The target is the flagellar basal-body rod protein FlgC.

Target sequence: MPSLMNIFDVAGSAMSAQSERLNVTASNLANADSTTGPDGQPYKAKQVVFAVNPLGGARTASGQQVGGVRVTGVVDDPTPMKTTYDPSNPAANSDGYVTMPNVDPVQEMVNMISASRSYQANVETLNTAKNLMLKTLTIGT

Starting binder sequence: DEEEFKKIFERIMDAMRKKIRKESDKKLRKIYLSLYKEFFNNFKKIMGGDDEDEEEEYDEFVKEMESQ

Predicted structure:
């Protein structure tokens, strides 16, 4: 029974990490056309930084490190921003160019699919652990 | 936790729908729509297929976009 609590902790931390990844990607997609933010600057894409979250140094029988994944931070995406010629745009400079957010909508959507699949896998893991716990506690079923 | 995930998912779907509606390139819009469908399928698997309101909105949006 002690490893079931570790499974909940690992799956829970992974689900939180994927939810944060989804939030960041959703913000990037929603702001893909945001040329002027509250400070007058174009939106800069964000990315999450992940780290392995070692759960008390536990190891498998093979000696592999047991741990979850967690978000350690959100940083600006270093991808260079693009400019587009659009002189009718209110955010255009004196030359008629607009600085666009460094967001690739296709890549953001692919990232969202990846994050949702990882989240779904952790839900399945939790459901399996829950079912094993219930079967262990249930007598006569 | 599940309710918070559902809110995040709905926010993503709204952002995807808005982006797809704005896209004038018919080829790129089809790519976006394909990705939207795949994302929704993952959501259905996570929620166990019990969210009729989201499925109805999905069906209406897909029908709208495919008619264009």
């Amino acid at each position: 029974m002690p490893s079931l609590m570790n499974i909940f902790d690992v799956a829970g931390s992974a689900m939180s990490a994927q939810s944060e990844r989804l939030n960041v990607t959703a913000s990037n997609l929603a702001n893909a056309d945001s040329t002027t933010g509250p400070d007058g600057q174009p939106y800069k894409a964000k990315q999450v930084v992940f780290a392995v979250n070692p759960l008390g140094g536990a190891r498998t029988a093979s000696g592999q490190q047991v741990g979850g994944v967690r978000v350690t931070g959100v940083v600006d995406d270093p991808t260079p921003m693009k400019t587009t010629y659009d002189p009718s745009n209110p955010a255009a400079n004196s030359d008629g160019y607009v600085t666009m957010p460094n967001v690739d909508p296709v890549q953001e959507m692919v990232n969202m699919i990846s994050a949702s699949r990882s989240y779904q896998a952790n839900v399945e893991t939790l459901n399996t652990a829950k079912n094993l716990m219930l079967k262990t506690l249930t007598i006569g079923t | 936790d599940e309710e918070e995930f559902k809110k995040i998912f709905e926010r993503i779907m709204d952002a995807m729908r808005k982006k797809i509606r704005k896209e004038s390139d018919k080829k790129l819009r089809k790519i976006y729509l394909s990705l939207y469908k795949e994302f929704f399928n993952n959501f259905k698997k996570i929620m166990g297929g019990d969210d009729e309101d989201e499925e109805e909105e999905y069906d209406e949006f897909v029908k709208e976009m495919e008619s264009q």

Every structure and binding outcome described here comes from prediction, and nothing has been measured in an experiment.

The first candidate, Lys45Gln, leaves predicted binding essentially unchanged. In the binder's second helix, Lys45 rests against Gln120 of the target, whereas the shorter, neutral glutamine only grazes it. Neither that packing nor the positive charge appears to contribute much. The starting design remains the current lead.

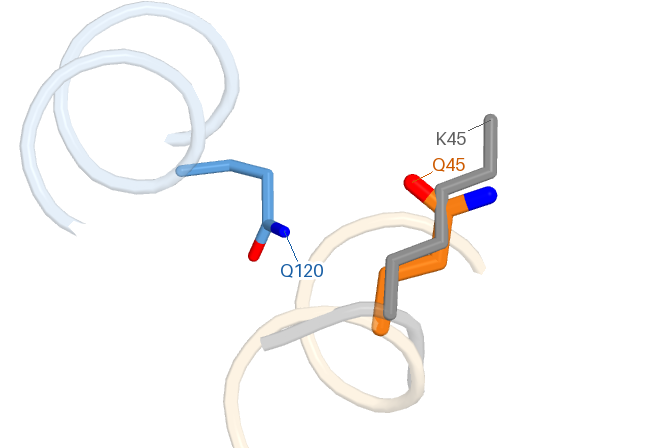
Lys45Gln beside target Gln120, with the old side chain in gray, the new one in orange and target residues in blue. Throughout, dashed lines are the polar contacts of just the one model drawn; the discussion ignores those that don't recur across predictions.

Phe9Met/Arg11Phe/Leu35Phe/Glu38Asp is predicted to destabilize the complex. In the lead's first helix, Phe9 has no consistent contact with FlgC, and Arg11 hydrogen bonds to the target's Asn23. In the second, Leu35 lies against target Met109 and Ile113, while Glu38 touches Ile113 and forms a salt bridge with Arg117. Phenylalanine cannot reproduce the arginine's hydrogen bond and may crowd the leucine's site, and aspartate has less reach than glutamate. The candidate cannot be placed reliably on the target, however, so no single replacement can be blamed.

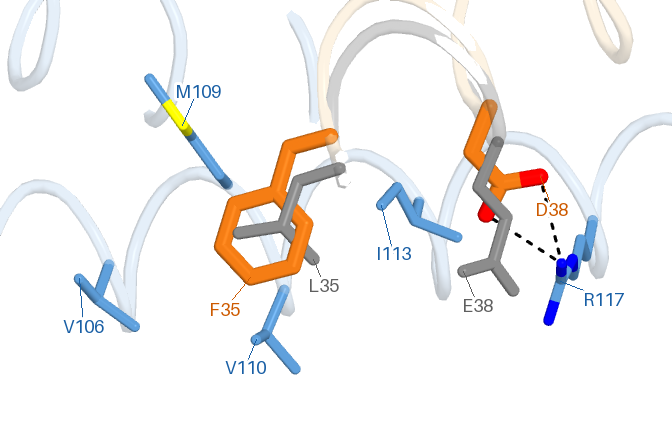
Leu35Phe and Glu38Asp, shown with target Val106, Met109, Val110, Ile113 and Arg117.

Phe5Glu/Ala15Gly/Tyr32Phe/Phe39Met is also a poorer predicted binder. All four positions normally meet hydrophobic parts of FlgC: Phe5 at Leu22 and Tyr119, Ala15 at Leu29 and Ala30, Tyr32 at Pro105, Val106 and Met109, and Phe39 at Met112, Ile113 and Ser116. Removing two aromatic rings and putting a flexible glycine into a helix could weaken that fit, but the binding mode becomes too uncertain to show what gives way.

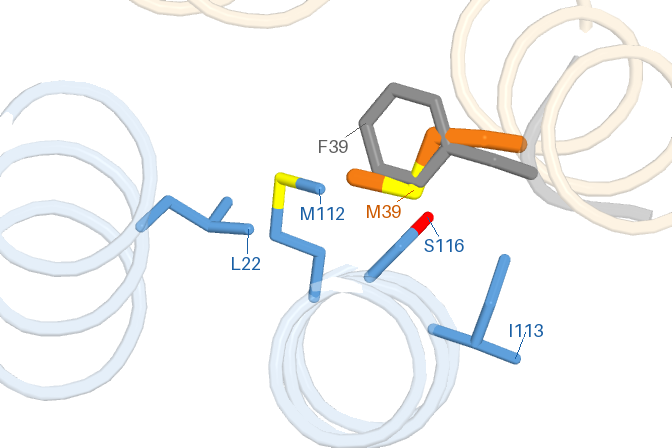
Phe39Met among target Leu22, Met112, Ile113 and Ser116.

With Asp59Asn, the predicted complex is about as stable as before. This position lies in the binder's third helix, and neither the acid nor the amide makes lasting contact with FlgC, which fits the indifference to its charge. The lead stays the same.

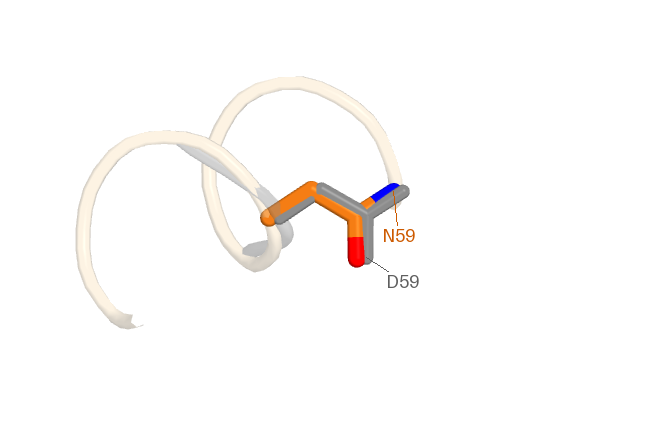
Asp59Asn, with no target residue near enough to be drawn.

Lys19Arg makes no appreciable difference to predicted binding. Lys19, in the binder's first helix, forms a salt bridge with Asp33 in a target loop and leans on the target's Pro105. Arginine preserves both interactions and also reaches target Met109, but the extra contact brings no clear benefit and the replacement is not kept.

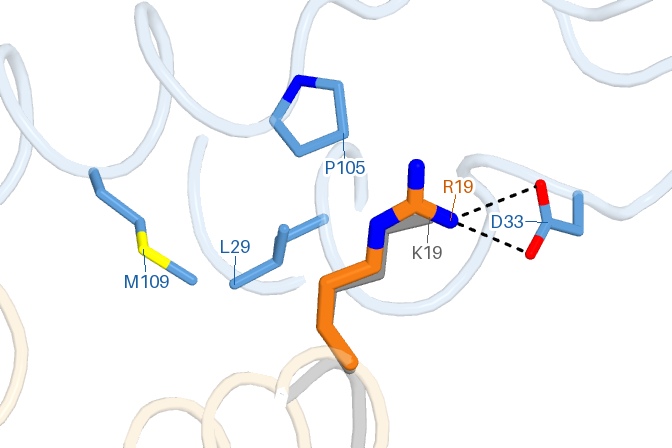
Lys19Arg with target Leu29, Asp33, Pro105 and Met109.

Glu38Ser is likewise neutral in the prediction. Serine is too short to keep the glutamate's packing against target Ile113 or its pairing with Arg117, and only brushes them. The salt bridge therefore seems dispensable, as exposed ion pairs often are when water can solvate both partners.

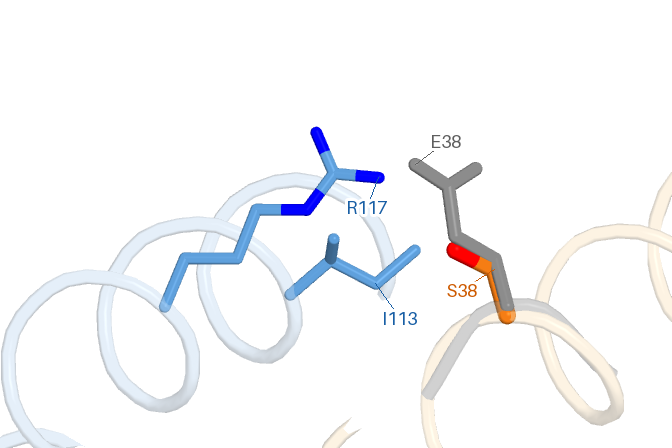
Glu38Ser next to target Ile113 and Arg117.

Lys19Leu gives a predicted binder on a par with the lead. Leucine gives up the salt bridge to target Asp33 and the contact with Pro105, settling against Leu29 instead. Hydrophobic packing may compensate for the lost ion pair, or the pair may have been worth little. The starting design is still the current lead.

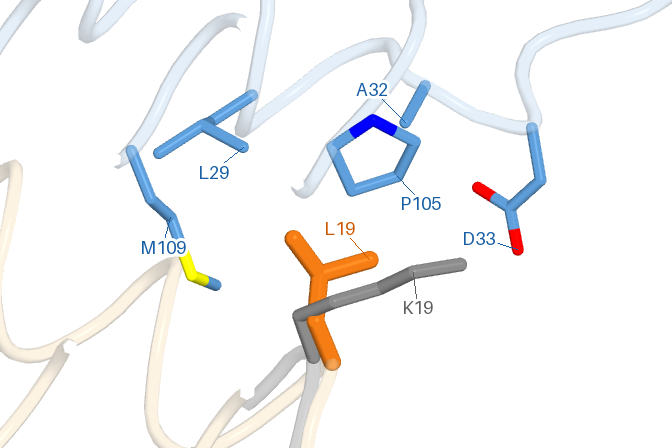
Lys19Leu with target Leu29, Ala32, Asp33, Pro105 and Met109.

The prediction for Ile46Lys is a less stable complex. Ile46, on the binder's second helix, nestles against target Tyr119 and Gln120, and with lysine there the binder has no well-defined position on FlgC. A plausible reason is that this site needs a compact nonpolar side chain and cannot easily shelter a charge.

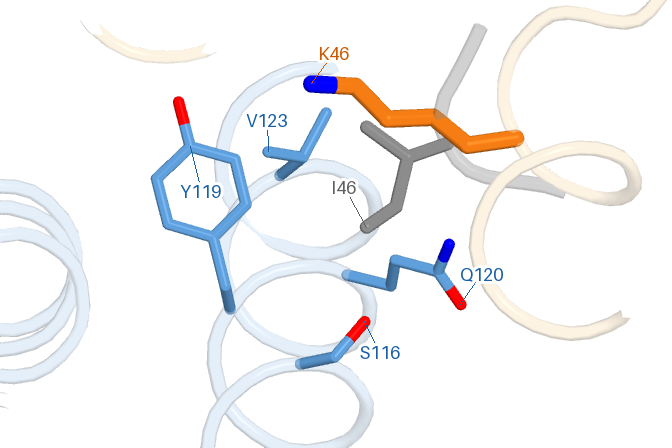
Ile46Lys near target Ser116, Tyr119, Gln120 and Val123.

Phe39Tyr makes a poorer predicted binder. The binder's phenylalanine ring sits against Met112, Ile113 and Ser116 of the target, and adding just a hydroxyl is enough to leave the docking uncertain. The likely inference is a close-fitting, largely nonpolar site, where the hydroxyl either lacks room or is buried without a hydrogen-bond partner.

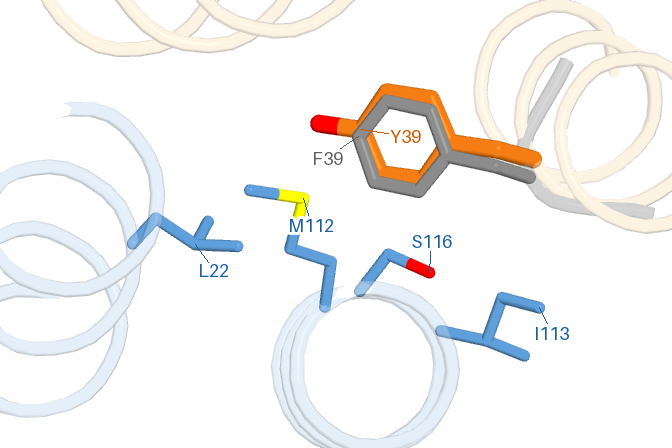
Phe39Tyr surrounded by target Leu22, Met112, Ile113 and Ser116.

Phe5Tyr/Ala15Ser/Met16Trp/Glu38Tyr is predicted to destabilize the complex. It adds hydroxyls at binder positions 5 and 15, which face target Leu22 and Leu29 respectively, and swaps the acid opposite Arg117 for a ring. It also puts a rigid indole where the binder's pliable Met16 fits against target Met109 and Met112. Crowding there is conceivable, but no dependable arrangement of the complex emerges, and the four effects cannot be separated.

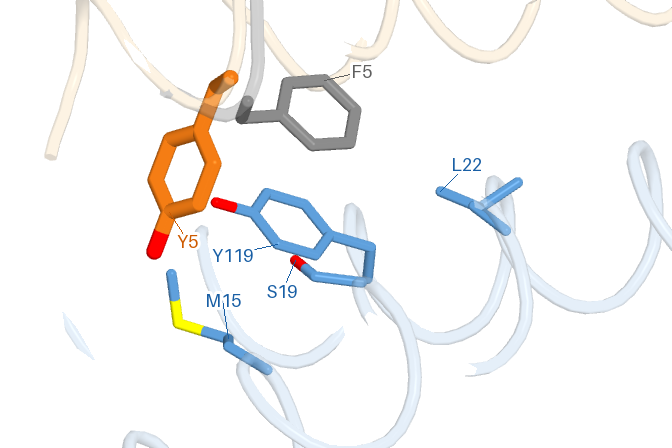
Phe5Tyr, with the candidate superimposed on the earlier design's pose, beside target Met15, Ser19, Leu22 and Tyr119.

Phe5Asp is predicted to stabilize the complex. Near the start of the binder's first helix, the phenylalanine lay against target Leu22 and Tyr119. Aspartate stays in contact with Tyr119 and hydrogen bonds to both it and the target's Ser19. Meanwhile the binder's Phe9, one turn along, now engages Leu22 and Tyr119. The gain probably comes from this division of labor, with a small acid satisfying the polar groups while a neighboring ring takes over the hydrophobic surface. This candidate becomes the current lead.

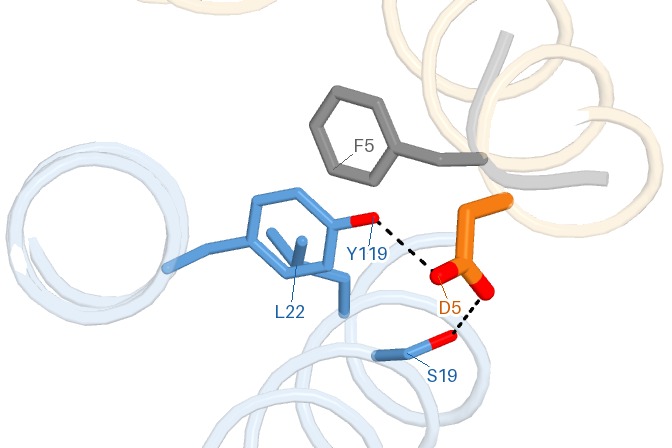
Phe5Asp with target Ser19, Leu22 and Tyr119.

Adding Ile31Arg yields a better predicted binder. Position 31, in the binder's second helix, makes only glancing contact with target Val106 as either residue, so the contacts do not explain the improvement. Arginine may simply suit an exposed helical position better than isoleucine does. It is carried forward alongside Asp5.

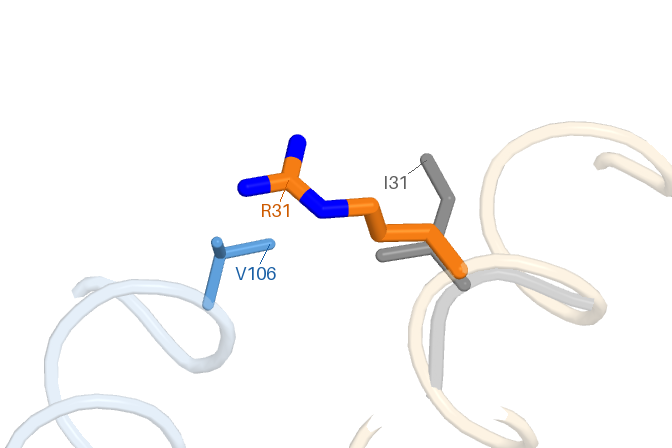
Asp1Ser is the next replacement to consider, once Ile31Arg is seen beside target Val106.

Asp1Ser is predicted to stabilize the complex further. Neither residue, at the binder's N-terminus, holds any persistent contact with FlgC, and the interface offers no explanation for the gain. The current lead now carries Asp1Ser/Phe5Asp/Ile31Arg.

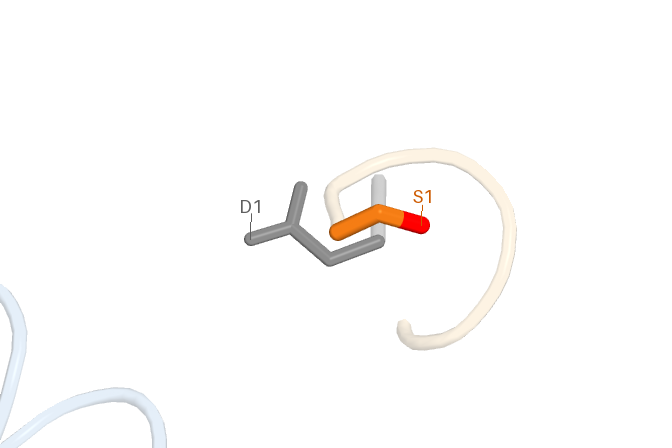
Asp1Ser, with no target residue close enough to appear.

Lys19Tyr is a much poorer predicted binder. In the current lead, Lys19 lies along target Leu29, Pro105 and Met109 and pairs with Asp33. Tyrosine keeps Leu29 and Pro105 but loses Met109 and the salt bridge. Elsewhere, the binder's Lys22 picks up Asp33, and its Asn42 comes to pack against target Ser116 as Ile46 leaves that residue. Since leucine was tolerated at position 19 in the starting design, lost charge is unlikely to be the whole story. The bulky ring may instead shift how the binder sits. The lead keeps its lysine.

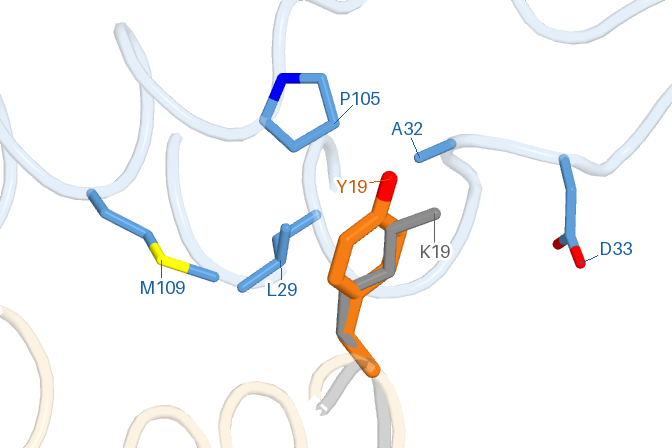
Lys19Tyr with target Leu29, Ala32, Asp33, Pro105 and Met109.

Ile8Trp is predicted to destabilize the complex severely. Ile8, in the binder's first helix, fits against target Ser19, Leu22 and Asn23, and tryptophan retains only Asn23. The second helix is affected too: Phe39 loses target Leu22 and Ile46 loses Ser116, although Leu35 gains Val110. The indole seems too large for the site, and probably displaces the binder enough to loosen distant contacts.

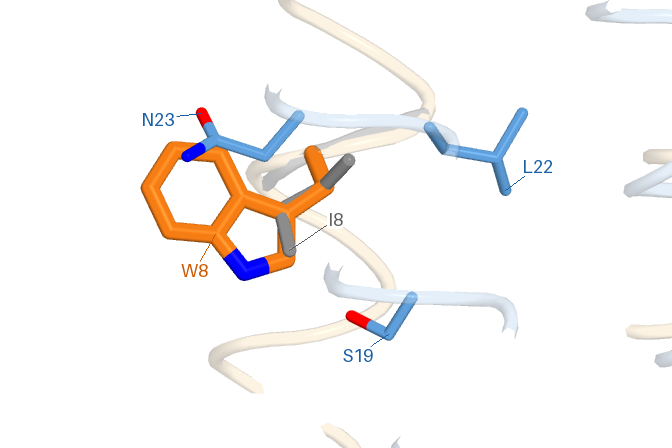
Ile8Trp against target Ser19, Leu22 and Asn23.

Predicted stability hardly moves with Ala15Gly. Without the methyl group, this position in the binder's first helix scarcely reaches target Leu29. The binder's Lys19 also slips off Leu29, while Phe9 gains contact with target Ser116. These small changes may offset one another, and the lead retains alanine.

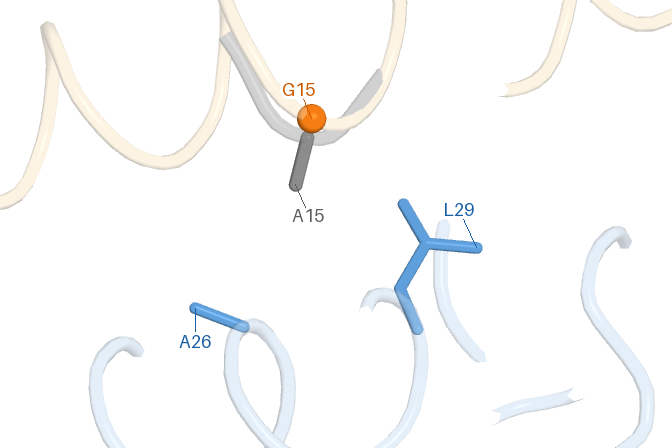
Ala15Gly beside target Ala26 and Leu29.

Arg11Tyr/Ile12Ala/Lys19Tyr/Ser34Pro is a better predicted binder than the lead. At binder position 11, the arginine's hydrogen bonds to target Asn23, including its backbone, give way to a tyrosine that lies on Ala26 and Ser27 and hydrogen bonds to Ser27. Ile12 had touched target Leu22, Ala26 and Met112, whereas alanine touches only Leu22. Tyr19 forgoes the lysine's salt bridge but now covers target Leu29, Ala32, Pro105 and Met109. Position 34, in the second helix, stays clear of FlgC as either serine or proline. Among the binder's other residues, Phe9 gains target Ser116, Met16 gains Leu29 and Ile20 gains Met109, while Tyr32 loses Pro105.

Lys19Tyr was strongly unfavorable alone, so its effect evidently depends on its companions. Perhaps the smaller residue at 12 lets the first helix settle closer and seat the ring more fully, although no candidate isolates that effect. All four replacements pass into the current lead.

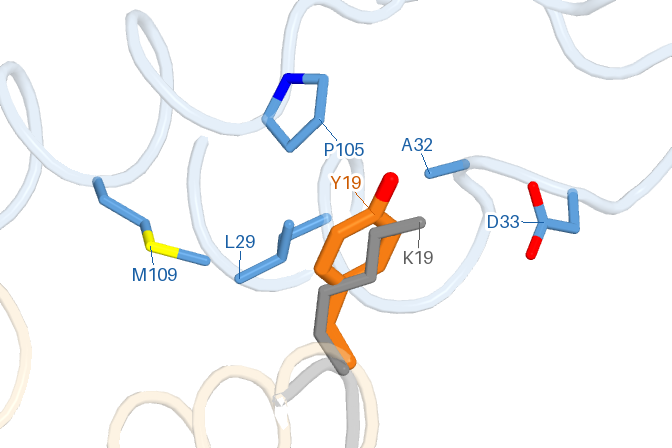
Lys19Tyr within the combined candidate, with target Leu29, Ala32, Asp33, Pro105 and Met109.

Ala12Glu/Glu38Pro/Phe39Gly/Lys45His is predicted to destabilize the complex greatly. It puts a charge where the binder's Ala12 faces target Leu22, and removes the Phe39 ring from among target Leu22, Met112, Ile113 and Ser116. Adjacent proline and glycine residues could also disrupt the second helix, while histidine alters the seemingly tolerant position opposite target Gln120. No credible docked structure results, so these remain possible causes only, and the lead stands.

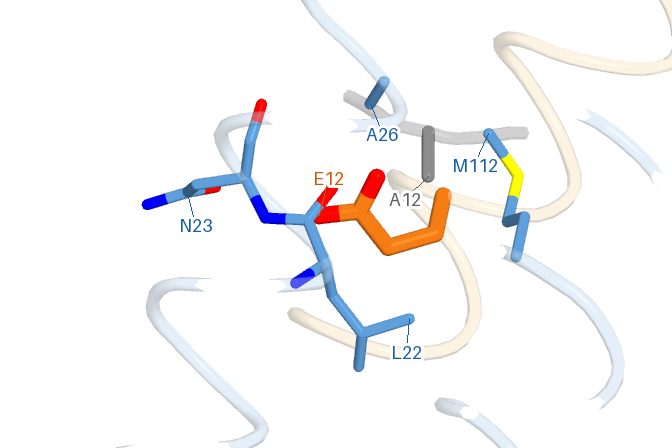
Ala12Glu with target Leu22, Asn23, Ala26 and Met112.

The best design overall is thus Asp1Ser/Phe5Asp/Arg11Tyr/Ile12Ala/Lys19Tyr/Ile31Arg/Ser34Pro. It is a far better predicted binder than the starting design, and its interface is modelled with confidence.

Final binder sequence: SEEEDKKIFEYAMDAMRKYIRKESDKKLRKRYLPLYKEFFNNFKKIMGGDDEDEEEEYDEFVKEMESQ

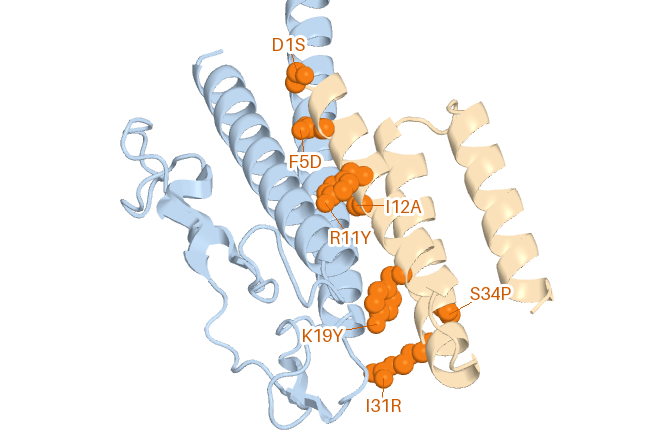
The whole final complex, with the target in pale blue, the binder in pale orange and the side chains that differ from the start as orange spheres.

The predictions favor a binder that lays two helices across the hydrophobic face of FlgC formed by Leu22, Leu29, Met109, Met112, Ile113 and Tyr119. Binder positions 8, 39 and 46 appear to need well-fitted nonpolar side chains, here isoleucine, phenylalanine and isoleucine. Phe9, Met16, Ile20, Tyr32 and Leu35 complete the modelled packing, though none is tested alone. At position 5, a small acid that hydrogen bonds to target Ser19 and Tyr119 is preferred to phenylalanine. Tyrosines at 11 and 19 are favored as part of a set with Ala12 and Pro34, with the binder's Lys22 pairing with target Asp33. Arg31 and Ser1 help for reasons the contacts do not reveal, while positions 38 and 45 tolerate neutral polar residues.

The predictions argue against excess bulk at binder position 8, a hydroxyl on the ring at 39, a positive charge at 46, and tyrosine at 19 without its accompanying replacements. Overall, they favor a close hydrophobic fit edged with hydrogen bonds, and depend little on the salt bridges that were probed.